Client: The target is a protein with an AsnC-type helix-turn-helix domain, and the binder is a 73-residue minibinder.

Target: MAPEQMAEGPENGAALPPTDSATTGPPPSPVLPPTGTLSASTGLAPSAGGALPPARPLDAIDQDILQMLQADGRASIRSVAERVHVSRANAYARINRLIDDGVIRGFGARVNHERAGQGTSAYITLKIVQNSWRTVREQLRQLPGASHIALVGGDFDVLLLVHTPDNRALREVVLTRLQAIPEVLSTRTLLVFEEEDLEPQG

Starting binder: MYDFYYRMAREMTDEELAEILEMSRADNSESFIRMLENLLEVLERDPELRRKHAKMREELRAALEEFRRRRRR

Predicted complex (target, then binder):
């Protein structure tokens, strides 16, 4: 992993590369994705702390900057500014706003999990006790190998993606760790036979 | 985020930093004020950047005092 001194100061953000990356700054604290439709469907203002207003609209320049940074998080700000035809000061201000608004949540390496020793993958669906998402989420965040969690609608409540070293580790997650969570009512495991992360075309 | 502002301060000239100040005066949003605060912290902590941007450091400090004064109203 690249040294954390690069833009890791106040917050987590994944520091990318050694010394010369243009985009090594960690974001400010991540802002949760907008849930405005669910929480603001009545027109009420979001509560302090937990509720997120809709992100400010992105203009075409913002969108181009995001595409460049998604394709290469190490792109120099000089090259970004040149590509989108703004001054470097303007590019920095835009990127700062994208980070501050939580649109950019961080910078990190894209990992091939199999080549990194995590060659057994599964999606796990969970049914959970009503209104227990916050509690369950916290425990899932601590689960080894967990890489993505989502609260969903439908016949189950949570979709969890795990990458583990082998079937023994996966079995431990399913039969021991998830079963130890009282609010988890049932699970269903979907083994992943092949996966691909689609890369942005920048 | 320290690395982002460190790179910003290291890569930019005083003229480019002055452009950021001008944008901040036109838009005194919380985001710009926070950017200026973070930038000033980097300039105060790193001896080379402190020397490189000595004039702009004073201008950033003055601008932040003005923004804070206006926000207290």
């Amino acid at each position: 992993m690249a040294p954390e001194q690069m833009a890791e100061g106040p917050e987590n953000g994944a520091a990318l590369p050694p010394t010369d990356s243009a985009t090594t700054g960690p974001p400010p604290s991540p802002v949760l994705p907008p849930t405005g439709t669910l929480s603001a469907s009545t027109g009420l203002a979001p509560s302090a702390g937990g509720a997120l207003p809709p992100a400010r609209p992105l203009d075409a320049i913002d969108q181009d900057i995001l595409q460049m940074l998604q394709a290469d998080g190490r792109a120099s700000i000089r090259s970004v500014a040149e590509r989108v035809h703004v001054s470097r000061a303007n590019a920095y201000a835009r990127i700062n706003r994208l980070i501050d608004d939580g649109v950019i949540r961080g910078f990190g390496a894209r990992v091939n999990h199999e080549r990194a020793g995590q060659g057994t993958s599964a999606y796990i669906t969970l049914k959970i006790v009503q209104n227990s998402w916050r509690t369950v989420r916290e425990q899932l965040r601590q689960l080894p190998g967990a890489s993505h969690i989502a609260l969903v609608g439908g016949d189950f409540d949570v979709l969890l993606l795990v990458h583990t070293p082998d079937n023994r580790a996966l079995r431990e997650v399913v039969l021991t760790r998830l079963q130890a969570i009282p609010e988890v009512l049932s699970t269903r495991t979907l083994l992943v036979f092949e996966e691909e992360d689609l890369e942005p075309q920048g | 985020m320290y690395d982002f502002y460190y790179r910003m301060a290291r890569e930019m000239t005083d003229e480019e930093l002055a452009e950021i100040l001008e944008m901040s005066r036109a838009d005194n949003s919380e985001s710009f004020i926070r950017m200026l605060e973070n930038l000033l912290e980097v300039l105060e902590r790193d001896p080379e950047l402190r020397r490189k941007h000595a004039k702009m450091r004073e201008e950033l400090r003055a601008a932040l005092e003005e923004f804070r004064r206006r926000r207290r109203r």

Which site are we discussing?

Consultant: The target helix running from about R88 to D100, with nearby loops and I77. All structures and effects here come from computation, and none has experimental confirmation. The starting binder, our current lead, has no reliably predicted placement, so its contacts are unknown.

Client: What would you expect from F4L with R7W, both in the binder's first helix?

Consultant: Expect weaker binding, likely. The mutant also lacks a dependable placement, so contacts offer no explanation.

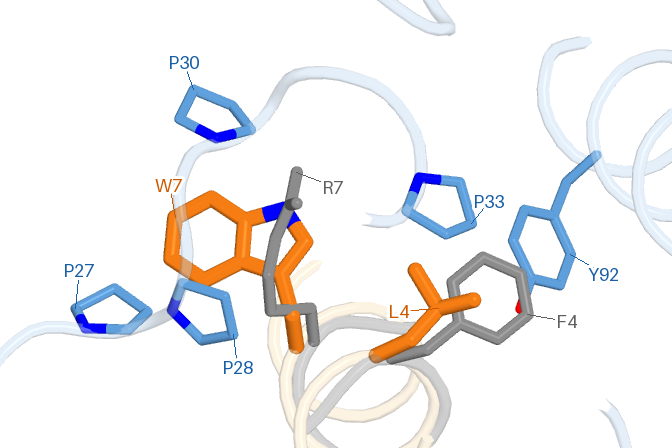
F4L and R7W near target P27, P28, P30, P33 and Y92, with old side chains gray, new ones orange and target residues blue. Each close-up shows one of several predicted models, with close polar atoms joined by dashes; the text follows the consensus of the predictions, so the two can differ.

Client: What is the expected outcome of E11R in the first helix with E16W in the second?

Consultant: Probably diminished binding. Two acids are gone, but with the position still uncertain, I cannot say which matters.

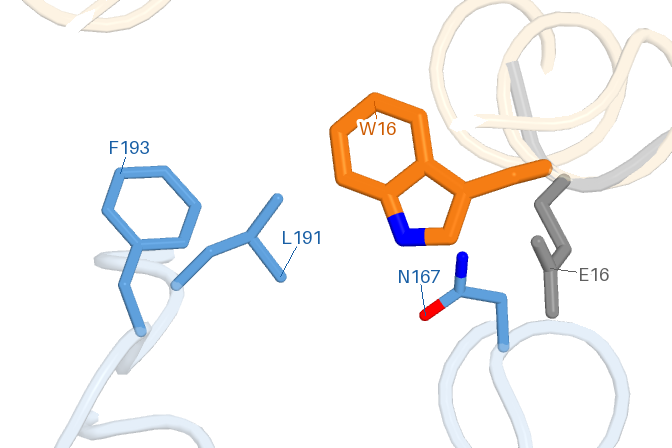
E16W with target N167, L191 and F193.

Client: Could M8V in the first helix, with E16Y, tighten the predicted hold?

Consultant: No, the modelled hold is looser, and again no trustworthy interface emerges.

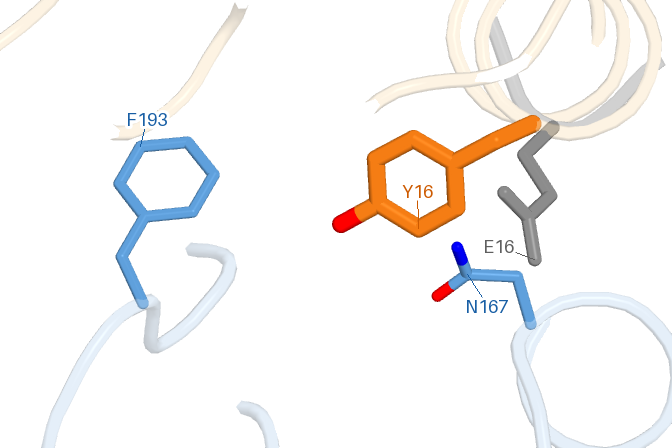
E16Y with target N167 and F193.

Client: What would you expect from R7W with M23K in the second helix?

Consultant: Expect weaker binding, likely, and still no settled arrangement. Both mutants containing R7W fare worse, but neither isolates it.

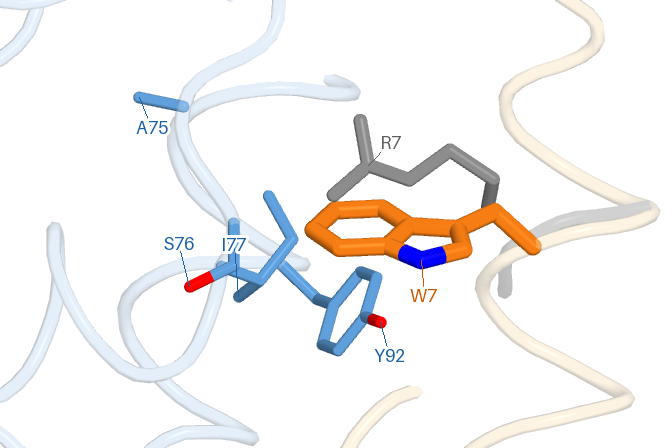
R7W with target A75, S76, I77 and Y92.

Client: What is the expected outcome of M1F at the binder's tip with E30S in the third helix?

Consultant: Probably improved binding, and this becomes the current lead. The binder now has a credible placement, with F1 against target I99, G106 and F107, while S30 has no consistent partner. The ring plausibly suits that nonpolar patch, though losing an acid may also help.

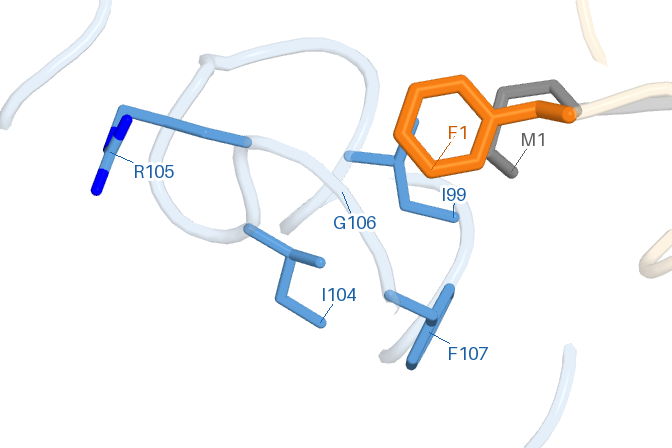
M1F with target I99, I104, R105, G106 and F107.

Client: Binder F4 rests on target Y92, I95 and I99, while loop residue N28 makes no lasting contact. Could F4N with N28D tighten the predicted hold?

Consultant: No, the modelled hold is far looser, and the placement becomes uncertain. A small polar amide probably covers that hydrophobic surface poorly, although N28D may contribute.

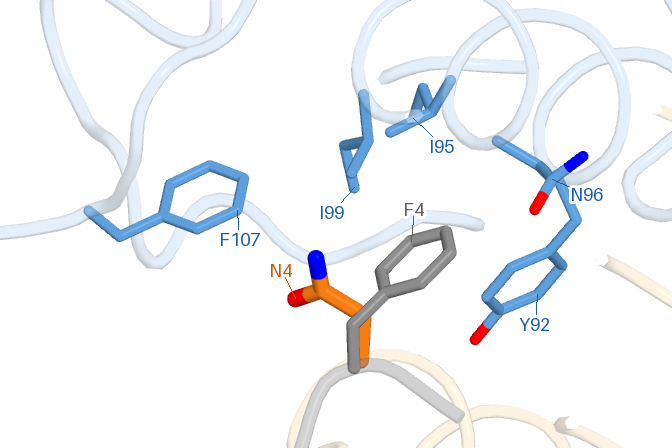
F4N with target Y92, I95, N96, I99 and F107.

Client: In the third helix, S31 hydrogen-bonds to target N96 and touches D100, while R34 forms a salt bridge with D100. What would you expect from S31T with R34D?

Consultant: Expect much weaker binding, with no reliable placement. Aspartate would put like charges together, and threonine's extra methyl might crowd N96.

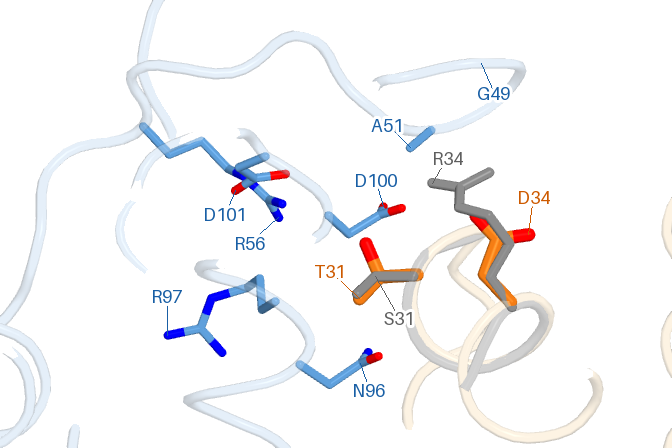
S31T and R34D with target R56, N96, R97, D100 and D101.

Client: Loop residue M12 touches target A89 and Y92, and I20 in the second helix touches A89. What is the expected outcome of M12H with I20L?

Consultant: Probably greatly diminished binding, and the binder loses its defined position. Polar histidine may suit this surface poorly, or leucine's different branching may disturb the fit.

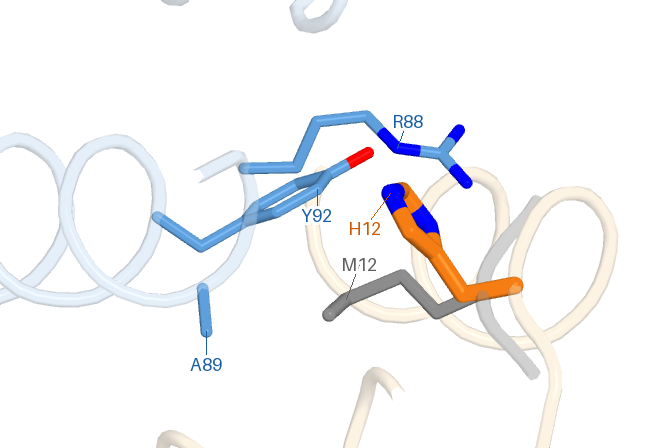
M12H with target R88, A89 and Y92.

Client: Binder E19 hydrogen-bonds to target S87 and touches A89, while M23 lies against A89 and N90. Could E19V with M23F tighten the predicted hold?

Consultant: No, the modelled hold is far looser, without a convincing arrangement. Valine's side chain cannot hydrogen-bond, and a rigid ring may fit worse than flexible methionine.

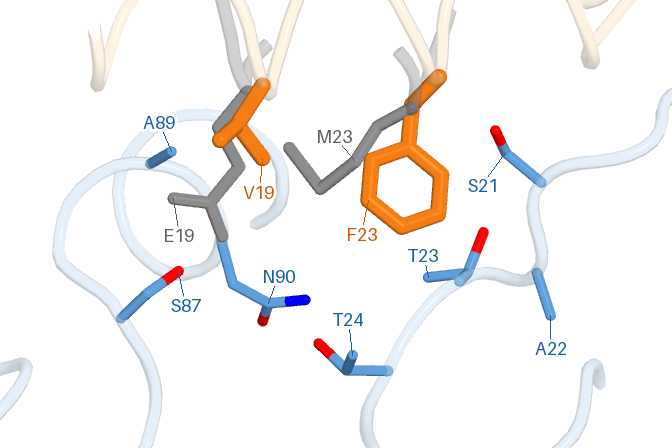
E19V and M23F with target S87, A89, N90 and S21 to T24.

Client: Binder F4 covers target Y92, I95 and I99, and E16 forms a salt bridge with R88. What would you expect from F4I with E16K?

Consultant: Expect much weaker binding, with the placement in doubt. Lysine would repel R88, and isoleucine, though hydrophobic, lacks the ring's broad face. Either could be responsible.

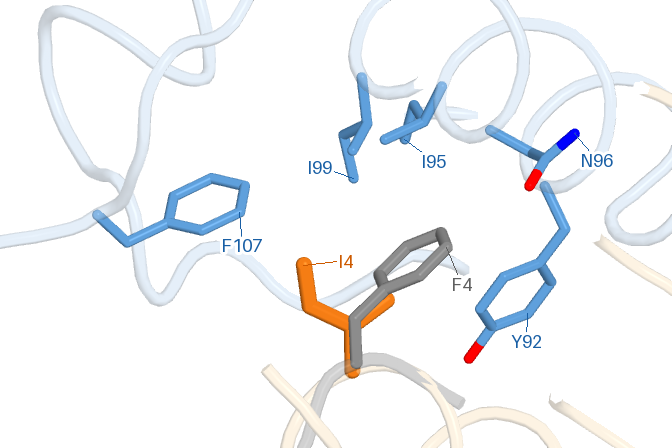
F4I with target Y92, I95, N96, I99 and F107.

Client: Binder R7 hydrogen-bonds to the backbone of target A75, and E19 contacts S87 and A89. What is the expected outcome of R7D with E19D?

Consultant: Probably unchanged binding, so the current lead stays. The binder sits differently, with D7 hydrogen-bonding to target Y92 and D19 just grazing A89. The new bond may offset those lost.

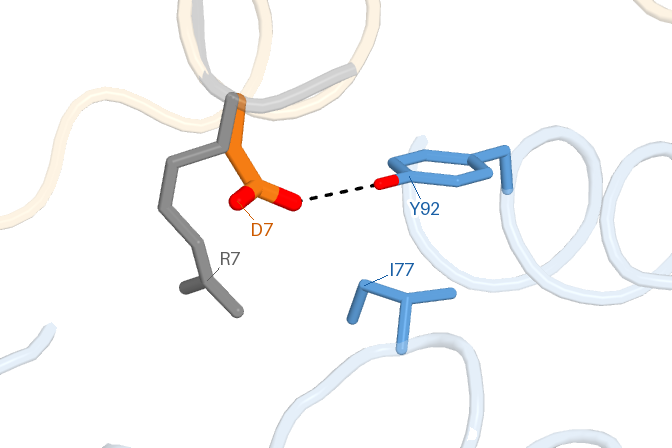
R7D with target I77 and Y92.

Client: Binder M12 touches target A89 and Y92, while D27 in the second helix has no regular partner. Could M12L with D27F tighten the predicted hold?

Consultant: Yes, the modelled hold is tighter, making this the current lead. L12 lies against target R88 and Y92, and F27 meets T37. As the binder shifts, F4 trades Y92 for F107, Y5 reaches I99 and R7 bonds to the G73 backbone. Hydrogen bonds from E11 to Y92 and from the S31 backbone to N96 disappear. Better nonpolar packing may explain the gain, but neither change can claim it alone.

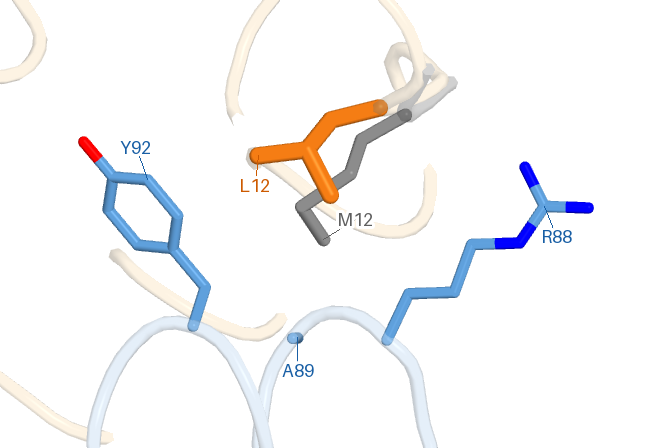
M12L with target R88, A89 and Y92.

Client: Binder R7 now bonds to the backbone of target G73 and R74, close to R74's positive charge. E19 still contacts S87 and A89. What would you expect from R7E with E19F?

Consultant: Expect much weaker binding, with no dependable placement. Glutamate cannot donate those backbone bonds, and phenylalanine cannot bond to S87. Since an acid at position 7 is tolerated alongside E19D, charge alone is an unlikely explanation.

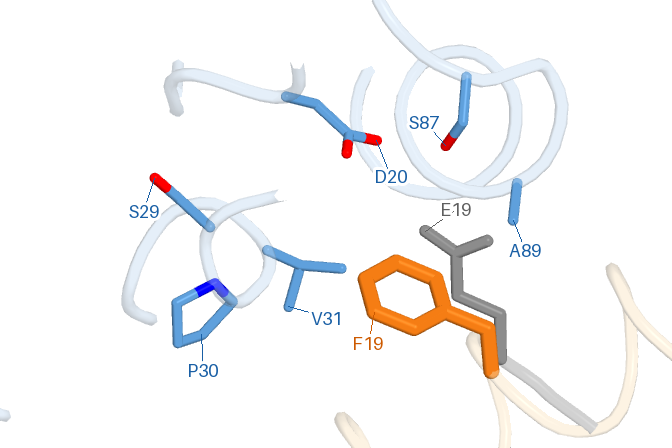
E19F with target D20, S29, P30, V31, S87 and A89.

Client: Binder L12 leans on target R88 and Y92, and E16 touches and pairs with R88. What is the expected outcome of L12D with E16D?

Consultant: Probably greatly diminished binding, with the position unresolved. D12 puts charge where nonpolar packing sits, and D16, though still acidic, may fall short of R88.

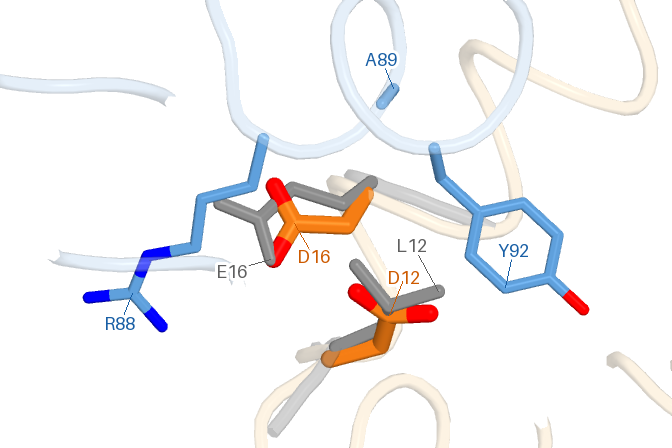
L12D and E16D with target R88, A89 and Y92.

Client: Binder E19 contacts target S87 and A89, while S30 only brushes P46. Could E19R with S30T tighten the predicted hold?

Consultant: No, the modelled hold is looser. R19 scarcely reaches A89, T30 finds no stable partner, and the shifted binder loses a hydrogen bond from its N38 to target N96. Losing the S87 bond may matter, although the E19D mutant manages without it in another arrangement.

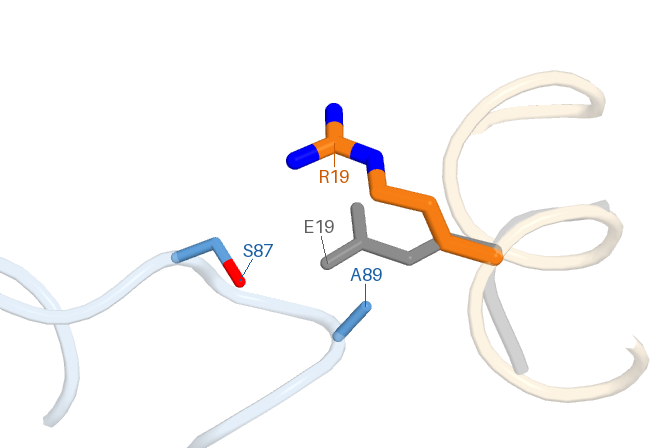
E19R with target S87 and A89.

Client: Binder E11 bonds to the backbone of target I77 and R78, touches I77 and makes a backbone hydrogen bond with R88. I20 contacts A89 and Y92. What would you expect from E11D with I20A?

Consultant: Expect much stronger binding, probably, and this becomes the current lead. D11 gives up the I77 and R78 bonds, keeps the other contacts, and both touches and hydrogen-bonds to Y92. A20 touches only A89. The binder shifts, so F4 meets target Y92 and N96, and R7 gains a backbone hydrogen bond with Y92. Contacts from F4 to F107, Y5 to I99 and R7 to G73 are lost. Two shorter side chains may let the binder settle around Y92, though their effects cannot be separated.

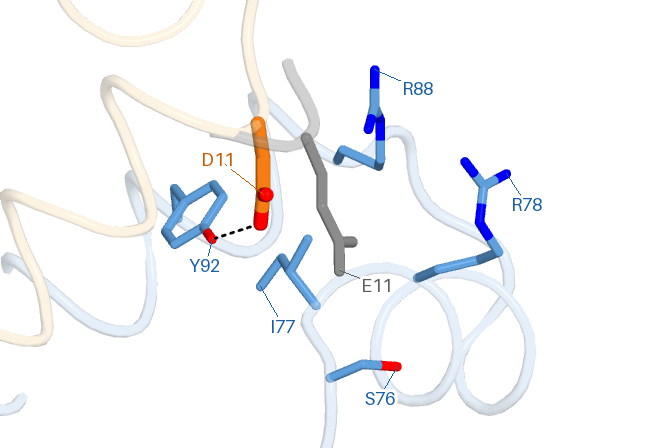
E11D with target S76, I77, R78, R88 and Y92.

Client: Which design is best overall?

Consultant: That last mutant, carrying M1F, E11D, M12L, I20A, D27F and E30S. Its interface is confidently modelled, and its predicted binding is far better than the starting binder's.

Final binder: FYDFYYRMARDLTDEELAEALEMSRAFNSSSFIRMLENLLEVLERDPELRRKHAKMREELRAALEEFRRRRRR

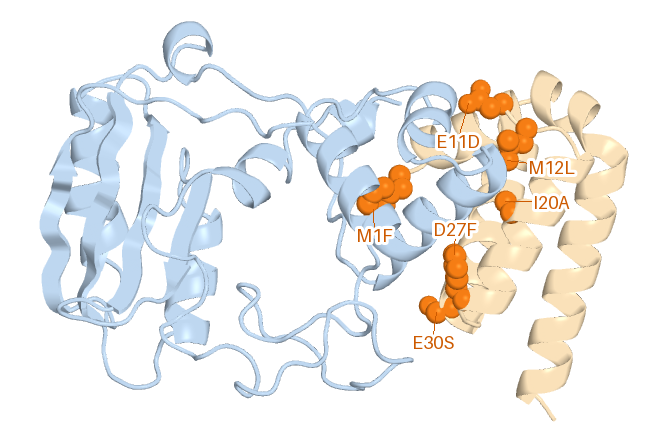
The final complex, with the target pale blue, the binder pale orange and side chains differing from the start as orange spheres.

Client: What does this target want from a binder?

Consultant: The predictions favor nonpolar cover along its helix. Binder rings F1 and F4 share target I99, with F1 extending to F107 and F4 to Y92 and I95. M8 and L12 also cover Y92, and small A20 faces A89. M23, F27 and M35 gather around A93, with F27 now also against R94 and R97.

Polar partners surround that core. Binder D11 bonds to target Y92, E16 pairs with R88, E19 bonds to S87 and R7 to the A75 backbone. Y5 and S31 bond to N96, while S30, S31 and R34 engage D100.

The predictions disfavor mutants that reverse the charge at binder positions 16 or 34, replace the ring at 4, make 12 polar, or put hydrophobic or positive side chains at 19. Every change comes paired with another, so these individual preferences remain inferences.